# Designing an antibody Fv against multifunctional methyltransferase subunit Trm112

Target sequence: MKLVTANFLTCAVKGCKTSSASFPLHFQDAELELEELDFQPEFIRNIIPRVDWDGLRVTANELGFSNLPEKKPEGEALNDEQTLKDLHRLLLETHVIEGKLVCGNCGHEYLIKEGIANFLLPSHLGLGLPDRIYIVAC

Starting Fv, with each chain numbered sequentially: VH: EVQLLESGGGLVQPGGSLRLSCAASGFTLEYRAITWVRQAPGKGLEWVSSISSRQGKIYYADSVKGRFTISRDNSKNTLYLQMNSLRAEDTAVYYCAKIRRIFRPKESTSLWGRGTLVTVSS VL: DIQMTQSPSSLSASVGDRVTITCRASQSVDGFLNWYQQKPGKAPKLLIYAVKRLASGVPSRFSGSGSGTDFTLTISSLQPEDFATYYCQQIDTKIGTFGQGTKLEIK

The predicted pose of the binder on its target:
């Protein structure tokens, strides 16, 4: 699972839609793999305005990445090649291949195996699979 | 109980070939990144080659590109290093290792085989 | 490739001393730096992963720190069993590179 994908996920358990603690989901016991991709600066420029920066900083710190600026890059900062390369590496080239995502509101654990997060809920926890589980920006 | 075991080392003349094997037990190689690392006598550790866990992407050190080939046989749960056009500077103990990028601990370990010696000498 | 330079190349110290070994990267390394201990005739043993995390069964006298290009391994009170060679490794890229090693000798 790419790190950028995690920034667009919220807990699917009933009642979590209205809680600010349902996002971001929190990584635990994460194993990472780095996968080189062709540099895509325009994709990064287009996605950064849509990223929840506070959520990304929480996620990055939990995974041991400490170099994110406190403020989201805007305007001329998105022309700096090193800033774009750092974000490209973090958002697109960093994969969580095993571990779990934990909701800060309800504590539900979404397992990640072989790079795939399981968002299927037991029927007693939800009213069915919400379409929001499948909403992945970009 | 997880283990890696290297084999196939030995004495070979310059220009010769050897194939090293790394047999895994207690886990499946197909879903894991595995690395070959070598150490010349009295020298440091040198990364040689690796295969990634997801897409099976293959990477080589510049010193071995075009001469060494890493491969994985998932049916035998075994990683191979085919070494061709061997040189004296390839003399080393060769390790296979499972080197992980784990950030939150539940107990993290690095898994290394015991190594197999390759000697390239006339 | 990211080159890793260790300092010092060798070190002599007494039991109970505080020992610091440094590792400098040719480019910034963000979070994926390992330290290994290797004794003669043995495979390397992981001491530290993710810059500062202790591997399983590693004594608390070992610690790691650093960011960017500069990283340190510290042994707070040297023990006789700590005689070994120590290596840093970056795995921040797909090509994991090692430092040249630091040989630690006990006086």
């Amino acid at each position: 699972m790419k790190l950028v994908t995690a920034n667009f996920l919220t807990c699917a358990v009933k009642g979590c839609k209205t809680s600010s603690a349902s996002f971001p989901l929190h990584f635990q016991d994460a194993e990472l793999e780095l996968e080189e991709l062709d540099f895509q600066p325009e994709f990064i420029r287009n996605i950064i305005p849509r990223v929840d920066w506070d959520g990304l900083r929480v996620t990055a710190n939990e995974l041991g990445f400490s170099n994110l600026p406190e403020k989201k890059p805007e305007g001329e900062a998105l022309n700096d090649e090193q800033t774009l390369k750092d974000l490209h590496r973090l958002l697109l080239e960093t994969h969580v291949i095993e571990g779990k995502l934990v909701c800060g509101n309800c504590g539900h654990e979404y397992l990640i195996k072989e790079g795939i997060a399981n968002f299927l809920l037991p029927s007693h926890l939800g009213l069915g699979l919400p379409d929001r589980i499948y909403i992945v920006a970009c | 109980e997880v283990q890696l075991l290297e084999s196939g080392g030995g004495l070979v003349q310059p220009g010769g070939s050897l194939r090293l094997s790394c047999a895994a037990s207690g886990f499946t190689l197909e879903y894991r990144a595995i690395t070959w690392v070598r150490q010349a006598p009295g020298k440091g550790l040198e990364w040689v080659s690796s295969i990634s866990s997801r897409q099976g992407k293959i990477y080589y050190a510049d010193s071995v590109k075009g001469r060494f080939t890493i491969s994985r046989d998932n049916s035998k749960n075994t990683l191979y290093l085919q070494m061709n056009s061997l040189r004296a500077e390839d003399t080393a103990v060769y390790y296979c290792a499972k080197i992980r990028r784990i950030f939150r601990p539940k107990e993290s370990t690095s898994l290394w085989g015991r190594g197999t010696l390759v000697t390239v000498s006339s | 490739d990211i080159q890793m330079t260790q300092s010092p190349s060798s070190l002599s110290a007494s039991v109970g001393d505080r020992v610091t070994i440094t590792c400098r990267a040719s480019q910034s390394v963000d979070g994926f730096l390992n330290w290994y201990q290797q004794k003669p005739g043995k495979a390397p043993k992981l001491l530290i992963y993710a810059v500062k995390r202790l591997a399983s069964g590693v004594p608390s006298r070992f610690s790691g720190s650093g960011s960017g290009t500069d990283f340190t391994l510290t042994i707070s009170s040297l023990q006789p069993e700590d005689f070994a060679t120590y290596y840093c490794q970056q795995i921040d890229t797909k090509i994991g590179t090692f430092g040249q090693g630091t040989k630690l000798e006990i006086k």

All structures and binding effects here are model predictions, so experiments might show something different.

## Round 1

What happens to affinity when VH arginine 32 goes to glutamate and VH phenylalanine 103 to alanine? Predicted affinity falls sharply.

The parent, our best design so far, bridges from Arg32 in CDR-H1 to target Glu98, while Phe103 in CDR-H3 rests against target Glu62 and Leu63. The variant has no reliable pose, perhaps from the reversed charge, the missing ring or both.

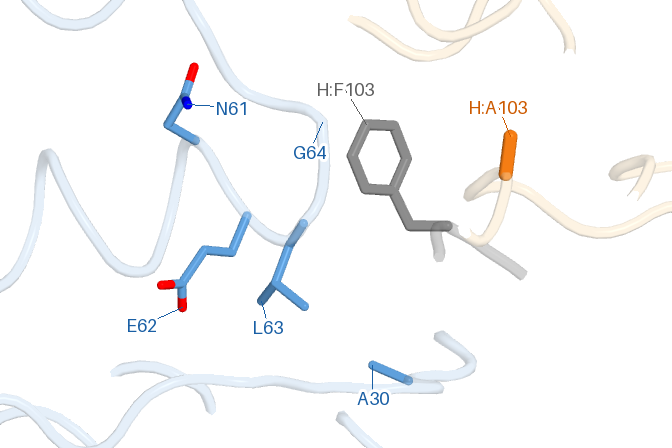
VH phenylalanine 103 to alanine near target Glu62 and Leu63, with the old side chain gray, the new one orange and target residues blue. Each close-up shows one of several predicted models, with close polar atoms joined by dashes; the text counts only contacts that most of the models share.

## Round 2

True or false: changing VH serine 52 to glycine, serine 53 to aspartate and arginine 101 to tyrosine weakens binding. True, the prediction is much weaker.

In the parent's CDR-H2, Ser52 grazes target Glu33 and Ser53 hydrogen-bonds to it, while Arg101 pairs backbones with target Leu32. The variant cannot be placed confidently, though repulsion between Asp53 and Glu33 is one suspect.

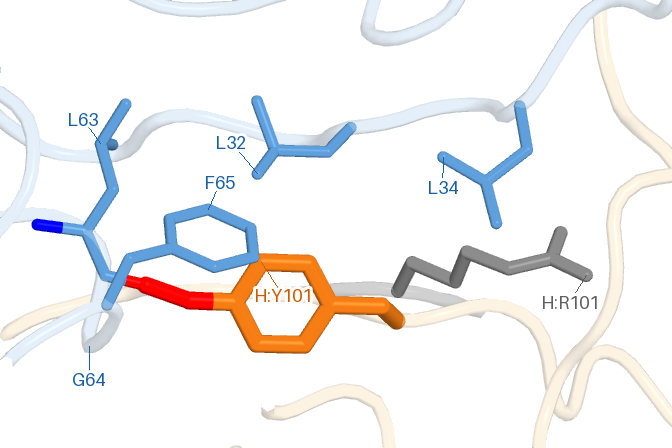
VH arginine 101 to tyrosine near target Leu32 and Leu34.

## Round 3

If I change VH arginine 32 to glycine and arginine 100 to lysine, does binding go down? Yes, predicted binding drops.

Gly32 gives up the salt bridge to target Glu98. Lys100 still lies against target Glu31 but loses arginine's salt bridge there, so keeping the charge need not keep the interaction.

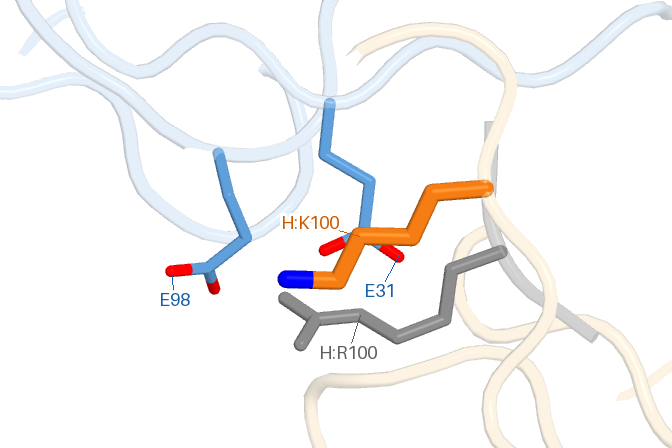
VH arginine 100 to lysine near target Glu31 and Glu98.

## Round 4

Would changing VH arginine 104 to asparagine and proline 105 to serine give weaker or stronger binding than the parent's? Stronger, the model predicts.

Arg104 simply leans on target Gln28, whereas Asn104 hydrogen-bonds to the backbones of target Phe27 and Asp29. Ser105 hydrogen-bonds to Asp29, which proline only brushes. Small polar residues seem to suit this exposed backbone, and both replacements enter the parent.

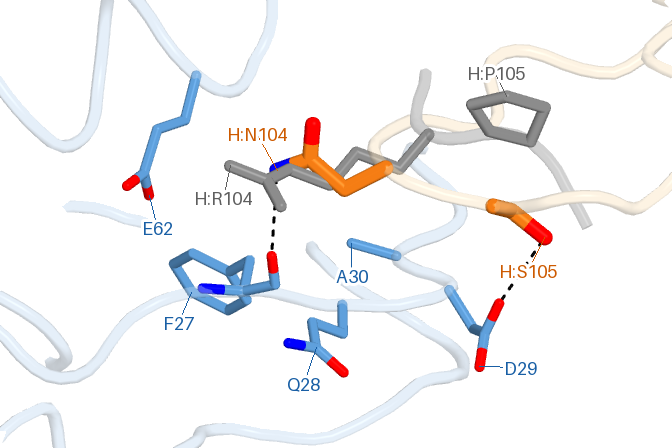
VH arginine 104 to asparagine and proline 105 to serine near target Phe27, Gln28 and Asp29.

## Round 5

How does affinity respond to VH arginine 54 to lysine, VH arginine 100 to tyrosine and VL glycine 31 to leucine? It is predicted to fall steeply.

Lys54 loses arginine's hydrogen bond to target Glu33 and salt bridge to Glu35, and Tyr100 lets go of target Glu31. Leu31 in CDR-L1 presses closer to target Gly64, apparently too little compensation.

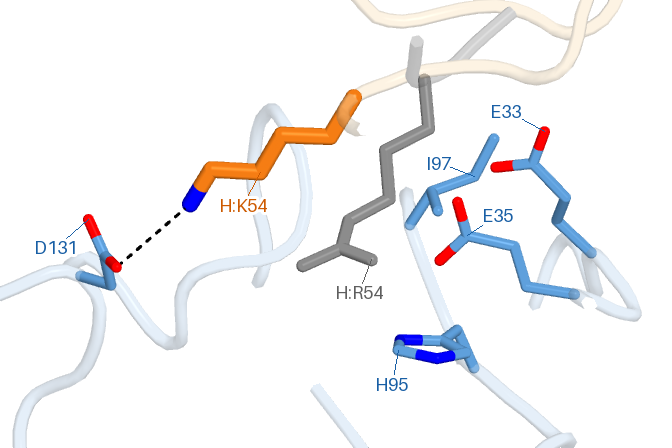
VH arginine 54 to lysine near target Glu33 and Glu35.

## Round 6

True or false: VH serine 53 to glycine, VH phenylalanine 103 to valine and VL phenylalanine 32 to histidine make a weaker binder. True, according to the model.

Gly53 keeps the backbone bond to target Glu33 but has no hydroxyl to offer. Val103 and His32 both lose contact with target Leu32, suggesting that this hydrophobic patch prefers larger, less polar partners.

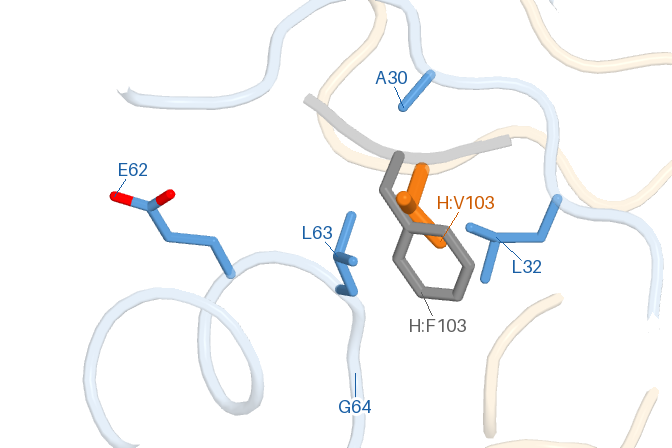
VH phenylalanine 103 to valine near target Leu32, Leu63 and Gly64.

## Round 7

So if I change just VL glycine 31 to isoleucine, does binding decline? Yes, computed binding declines.

Isoleucine settles against target Gly64 and Phe65, where glycine hardly reaches. However, VH Phe103 loses its contacts with target Asp29 and Gly64, and VL Asp30 its hydrogen bond to target Asn67. The branched side chain may crowd its neighbors.

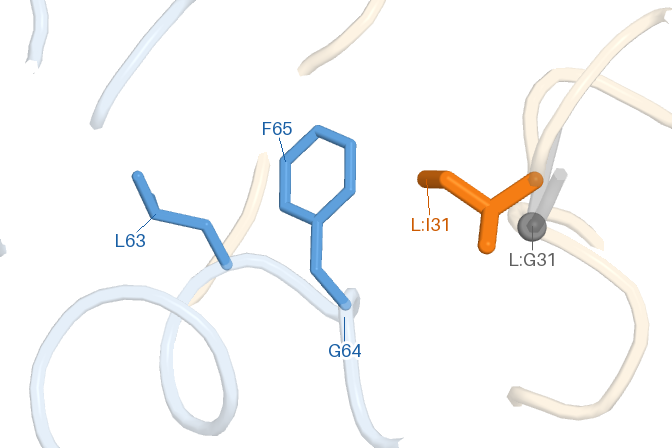
VL glycine 31 to isoleucine near target Gly64 and Phe65.

## Round 8

Would VH isoleucine 102 to tyrosine with serine 105 to asparagine bind more weakly or more strongly? More weakly, the model expects.

Tyr102 lies on target Glu31 instead of Asp29, and Asn105 touches Asp29 without serine's hydrogen bond. VH Phe103 also leaves target Leu32, so the larger residues may unsettle CDR-H3.

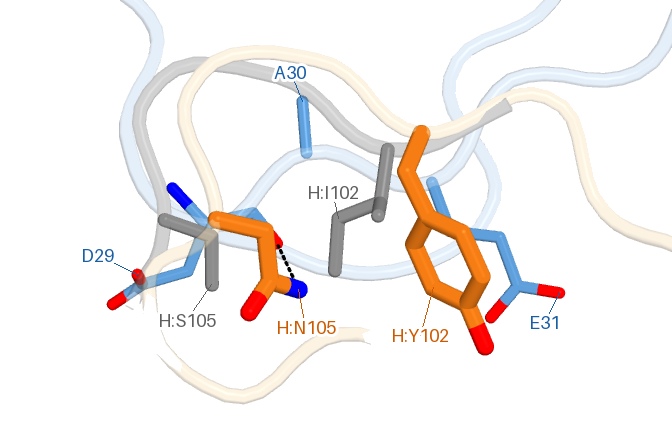
VH isoleucine 102 to tyrosine and serine 105 to asparagine near target Asp29 and Glu31.

## Round 9

What do VH serine 52 to glycine and asparagine 104 to isoleucine do to affinity? Modelled affinity plunges.

Position 52 stays marginal to target Glu33. Ile104 nestles among target Phe27, Glu62 and Leu63 but forfeits asparagine's hydrogen bonds, which probably matter more than the added packing.

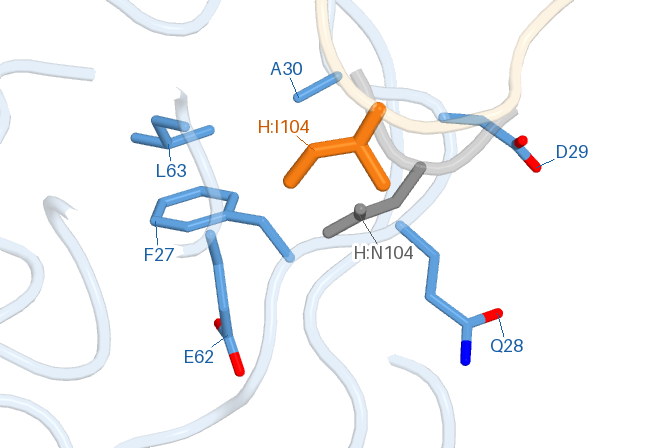
VH asparagine 104 to isoleucine near target Phe27, Glu62 and Leu63.

## Round 10

True or false: VH asparagine 104 to leucine with VL glycine 31 to phenylalanine weakens binding. True, and by a large predicted margin.

Leu104 keeps the backbone bond to target Asp29 but cannot hydrogen-bond to Phe27 as asparagine does. VL Phe31 covers target Gly64 and Phe65, while VH Arg54 loses its hold on target Glu33 and Glu35. Again, hydrophobic contact seems a poor exchange for these polar bonds.

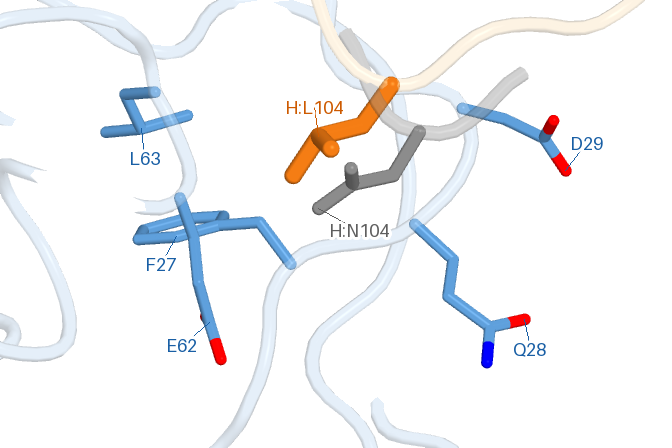
VH asparagine 104 to leucine near target Phe27, Asp29 and Glu62.

## Round 11

If I change VL aspartate 92 to phenylalanine, does binding go down? No, predicted binding goes up greatly.

Asp92 in CDR-L3 forms a salt bridge and a backbone hydrogen bond with target Arg89. Phenylalanine instead lies against both Arg89 and target Phe65. The ring probably extends the hydrophobic interface, and shedding a negative charge may help against so acidic a target. Phe92 joins the parent.

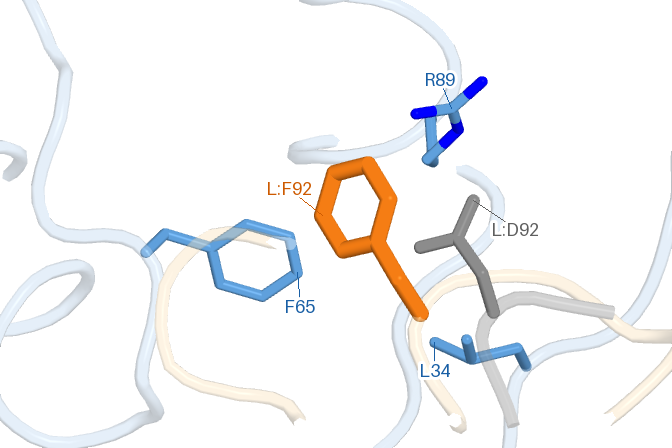
VL aspartate 92 to phenylalanine near target Phe65 and Arg89.

## Round 12

Would VL aspartate 30 to asparagine, glycine 31 to asparagine and phenylalanine 32 to tyrosine bind more weakly or more strongly? More strongly, by prediction.

Tyr32 keeps the ring's contacts and adds a hydrogen bond to the backbone of target Leu63. Asn31 retains glycine's backbone bond to target Gly64 and adds packing there. Asn30 leaves target Asn67 but still bonds to the Ser66 backbone. The credit cannot be divided, and all three carry forward.

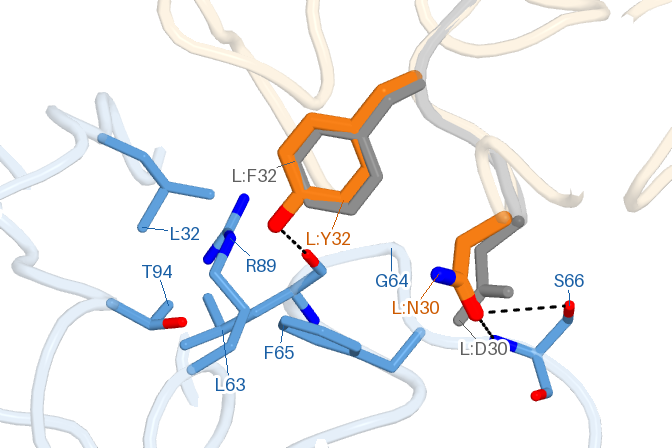
VL phenylalanine 32 to tyrosine and aspartate 30 to asparagine near target Leu63, Phe65 and Ser66.

## Round 13

What happens to affinity with VH alanine 33 to tryptophan and serine 53 to arginine? Predicted affinity holds about steady.

Trp33 engages target Glu33, which alanine only skims. Arg53 trades serine's hydrogen bonds to Glu33 for a salt bridge and reaches target Ile97, while contacts with target Glu35 and Gln28 lapse elsewhere. Gains and losses may cancel, and the parent stays.

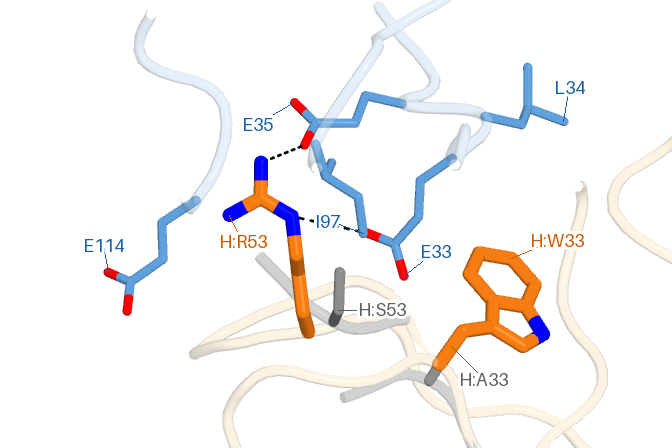
VH serine 53 to arginine and alanine 33 to tryptophan near target Glu33 and Ile97.

## Round 14

True or false: VH asparagine 104 to glutamate makes a weaker binder. True, far weaker in the model.

The hydrogen bonds to target Phe27 and Asp29 disappear, leaving only glancing contact. Glutamate's side chain cannot donate a hydrogen bond as the amide does, and nearby target Asp29 and Glu62 probably repel it.

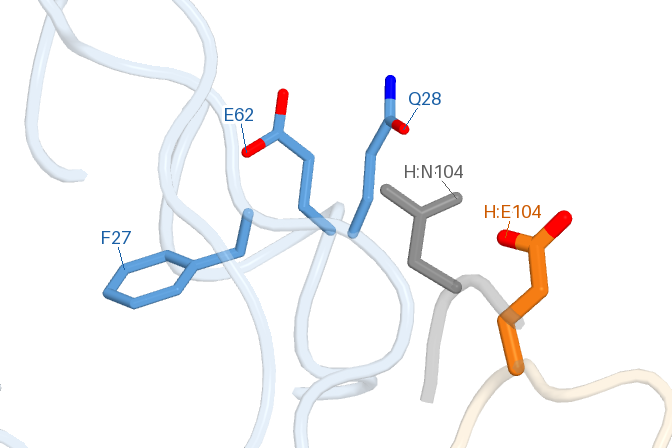
VH asparagine 104 to glutamate near target Phe27, Gln28 and Glu62.

## Round 15

If I change VH glutamine 55 to arginine, tyrosine 59 to glutamine and asparagine 104 to tryptophan, does binding drop? Yes, it is expected to drop.

Arg55 gains a salt bridge to target Glu35, but positions 55 and 59 both lose hydrogen bonds to target Glu36. Trp104 keeps the backbone bond to target Asp29 yet abandons Phe27 for Glu62. The losses seem to outweigh the new bridge.

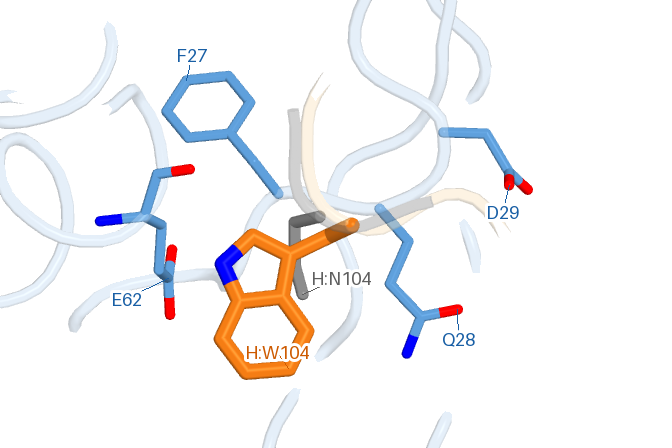
VH asparagine 104 to tryptophan near target Phe27, Asp29 and Glu62.

## Round 16

Would VH serine 52 to aspartate, phenylalanine 103 to leucine and serine 105 to asparagine bind more weakly or more strongly? Much more weakly, the model says.

Asp52 puts a negative charge beside target Glu33. Leu103 retains target Leu32 but loses Ala30, Leu63 and Gly64, and Asn105 drops the hydrogen bond to target Asp29. Any of these could contribute.

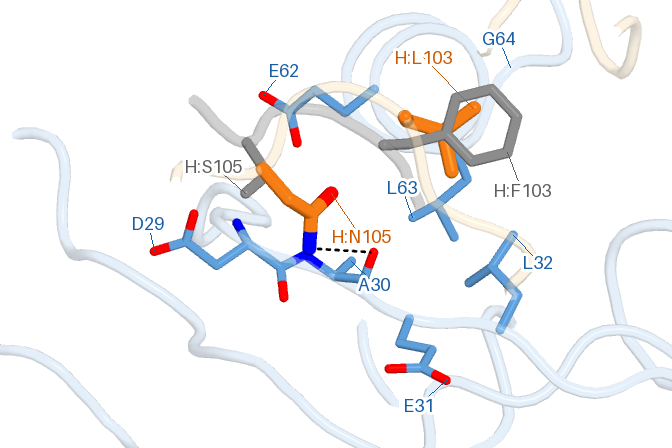
VH phenylalanine 103 to leucine and serine 105 to asparagine near target Asp29, Leu32 and Leu63.

## Round 17

Where does affinity go with VH serine 53 to valine, VH serine 105 to glutamate and VL asparagine 30 to glutamate? Far down, in the prediction.

In the parent, these positions hydrogen-bond to target Glu33, Asp29 and Ser66, respectively. The variant yields no trustworthy pose, but valine lacks a hydroxyl, and Glu105 could clash in charge with Asp29.

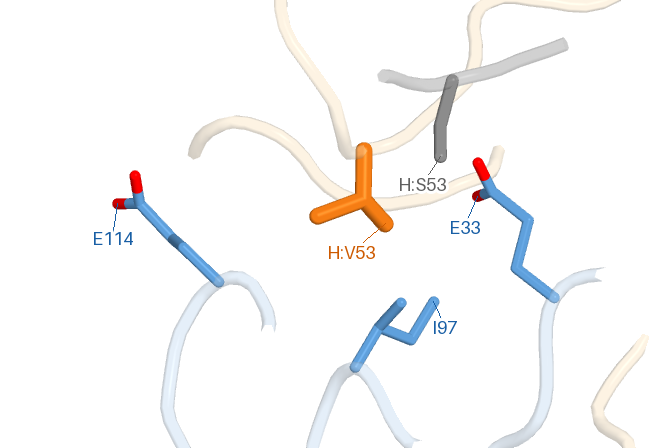
VH serine 53 to valine near target Glu33 and Ile97.

## What this target wants

The best design comes from round 12, carrying VH Asn104 and Ser105 with VL Asn30, Asn31, Tyr32 and Phe92. It has a confidently modelled interface and is predicted to bind far better than the start.

Its sequence: VH: EVQLLESGGGLVQPGGSLRLSCAASGFTLEYRAITWVRQAPGKGLEWVSSISSRQGKIYYADSVKGRFTISRDNSKNTLYLQMNSLRAEDTAVYYCAKIRRIFNSKESTSLWGRGTLVTVSS VL: DIQMTQSPSSLSASVGDRVTITCRASQSVNNYLNWYQQKPGKAPKLLIYAVKRLASGVPSRFSGSGSGTDFTLTISSLQPEDFATYYCQQIFTKIGTFGQGTKLEIK

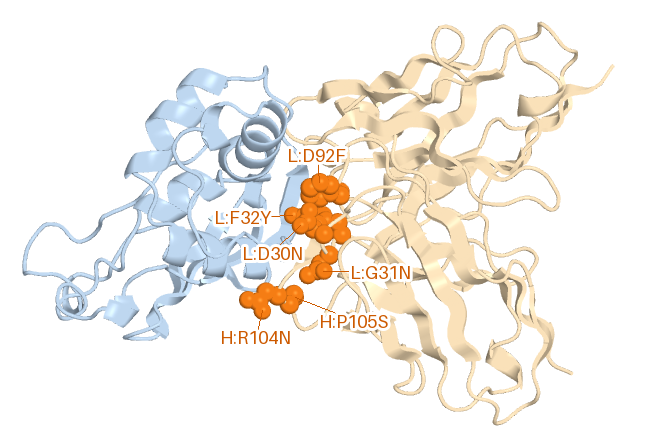
The final complex, with the target pale blue, the binder pale orange and side chains that differ from the start as orange spheres.

Along the target's acidic stretch from Asp29 to Glu36, the predictions favor hydrogen-bond donors and positive charges. VH Asn104 and Ser105 hold Phe27 and Asp29, Arg100 bridges to Glu31, and Arg101 pairs backbones with Leu32. VH Ser53 and Arg54 meet Glu33, while Gln55, Lys57, Tyr59 and VL Lys94 gather around Glu36.

On the patch formed by target Leu32, Leu63, Gly64 and Phe65, they favor aromatic rings at VH 103, VL 32 and VL 92, with neutral amides alongside at VL 30 and 31.

They disfavor glutamate or large hydrophobic residues at VH 104 and bulky hydrophobic ones at VL 31. Smaller side chains at VH 103, lost arginines and new acidic residues facing the target's carboxylates also look best avoided, though that evidence comes mostly from combined replacements.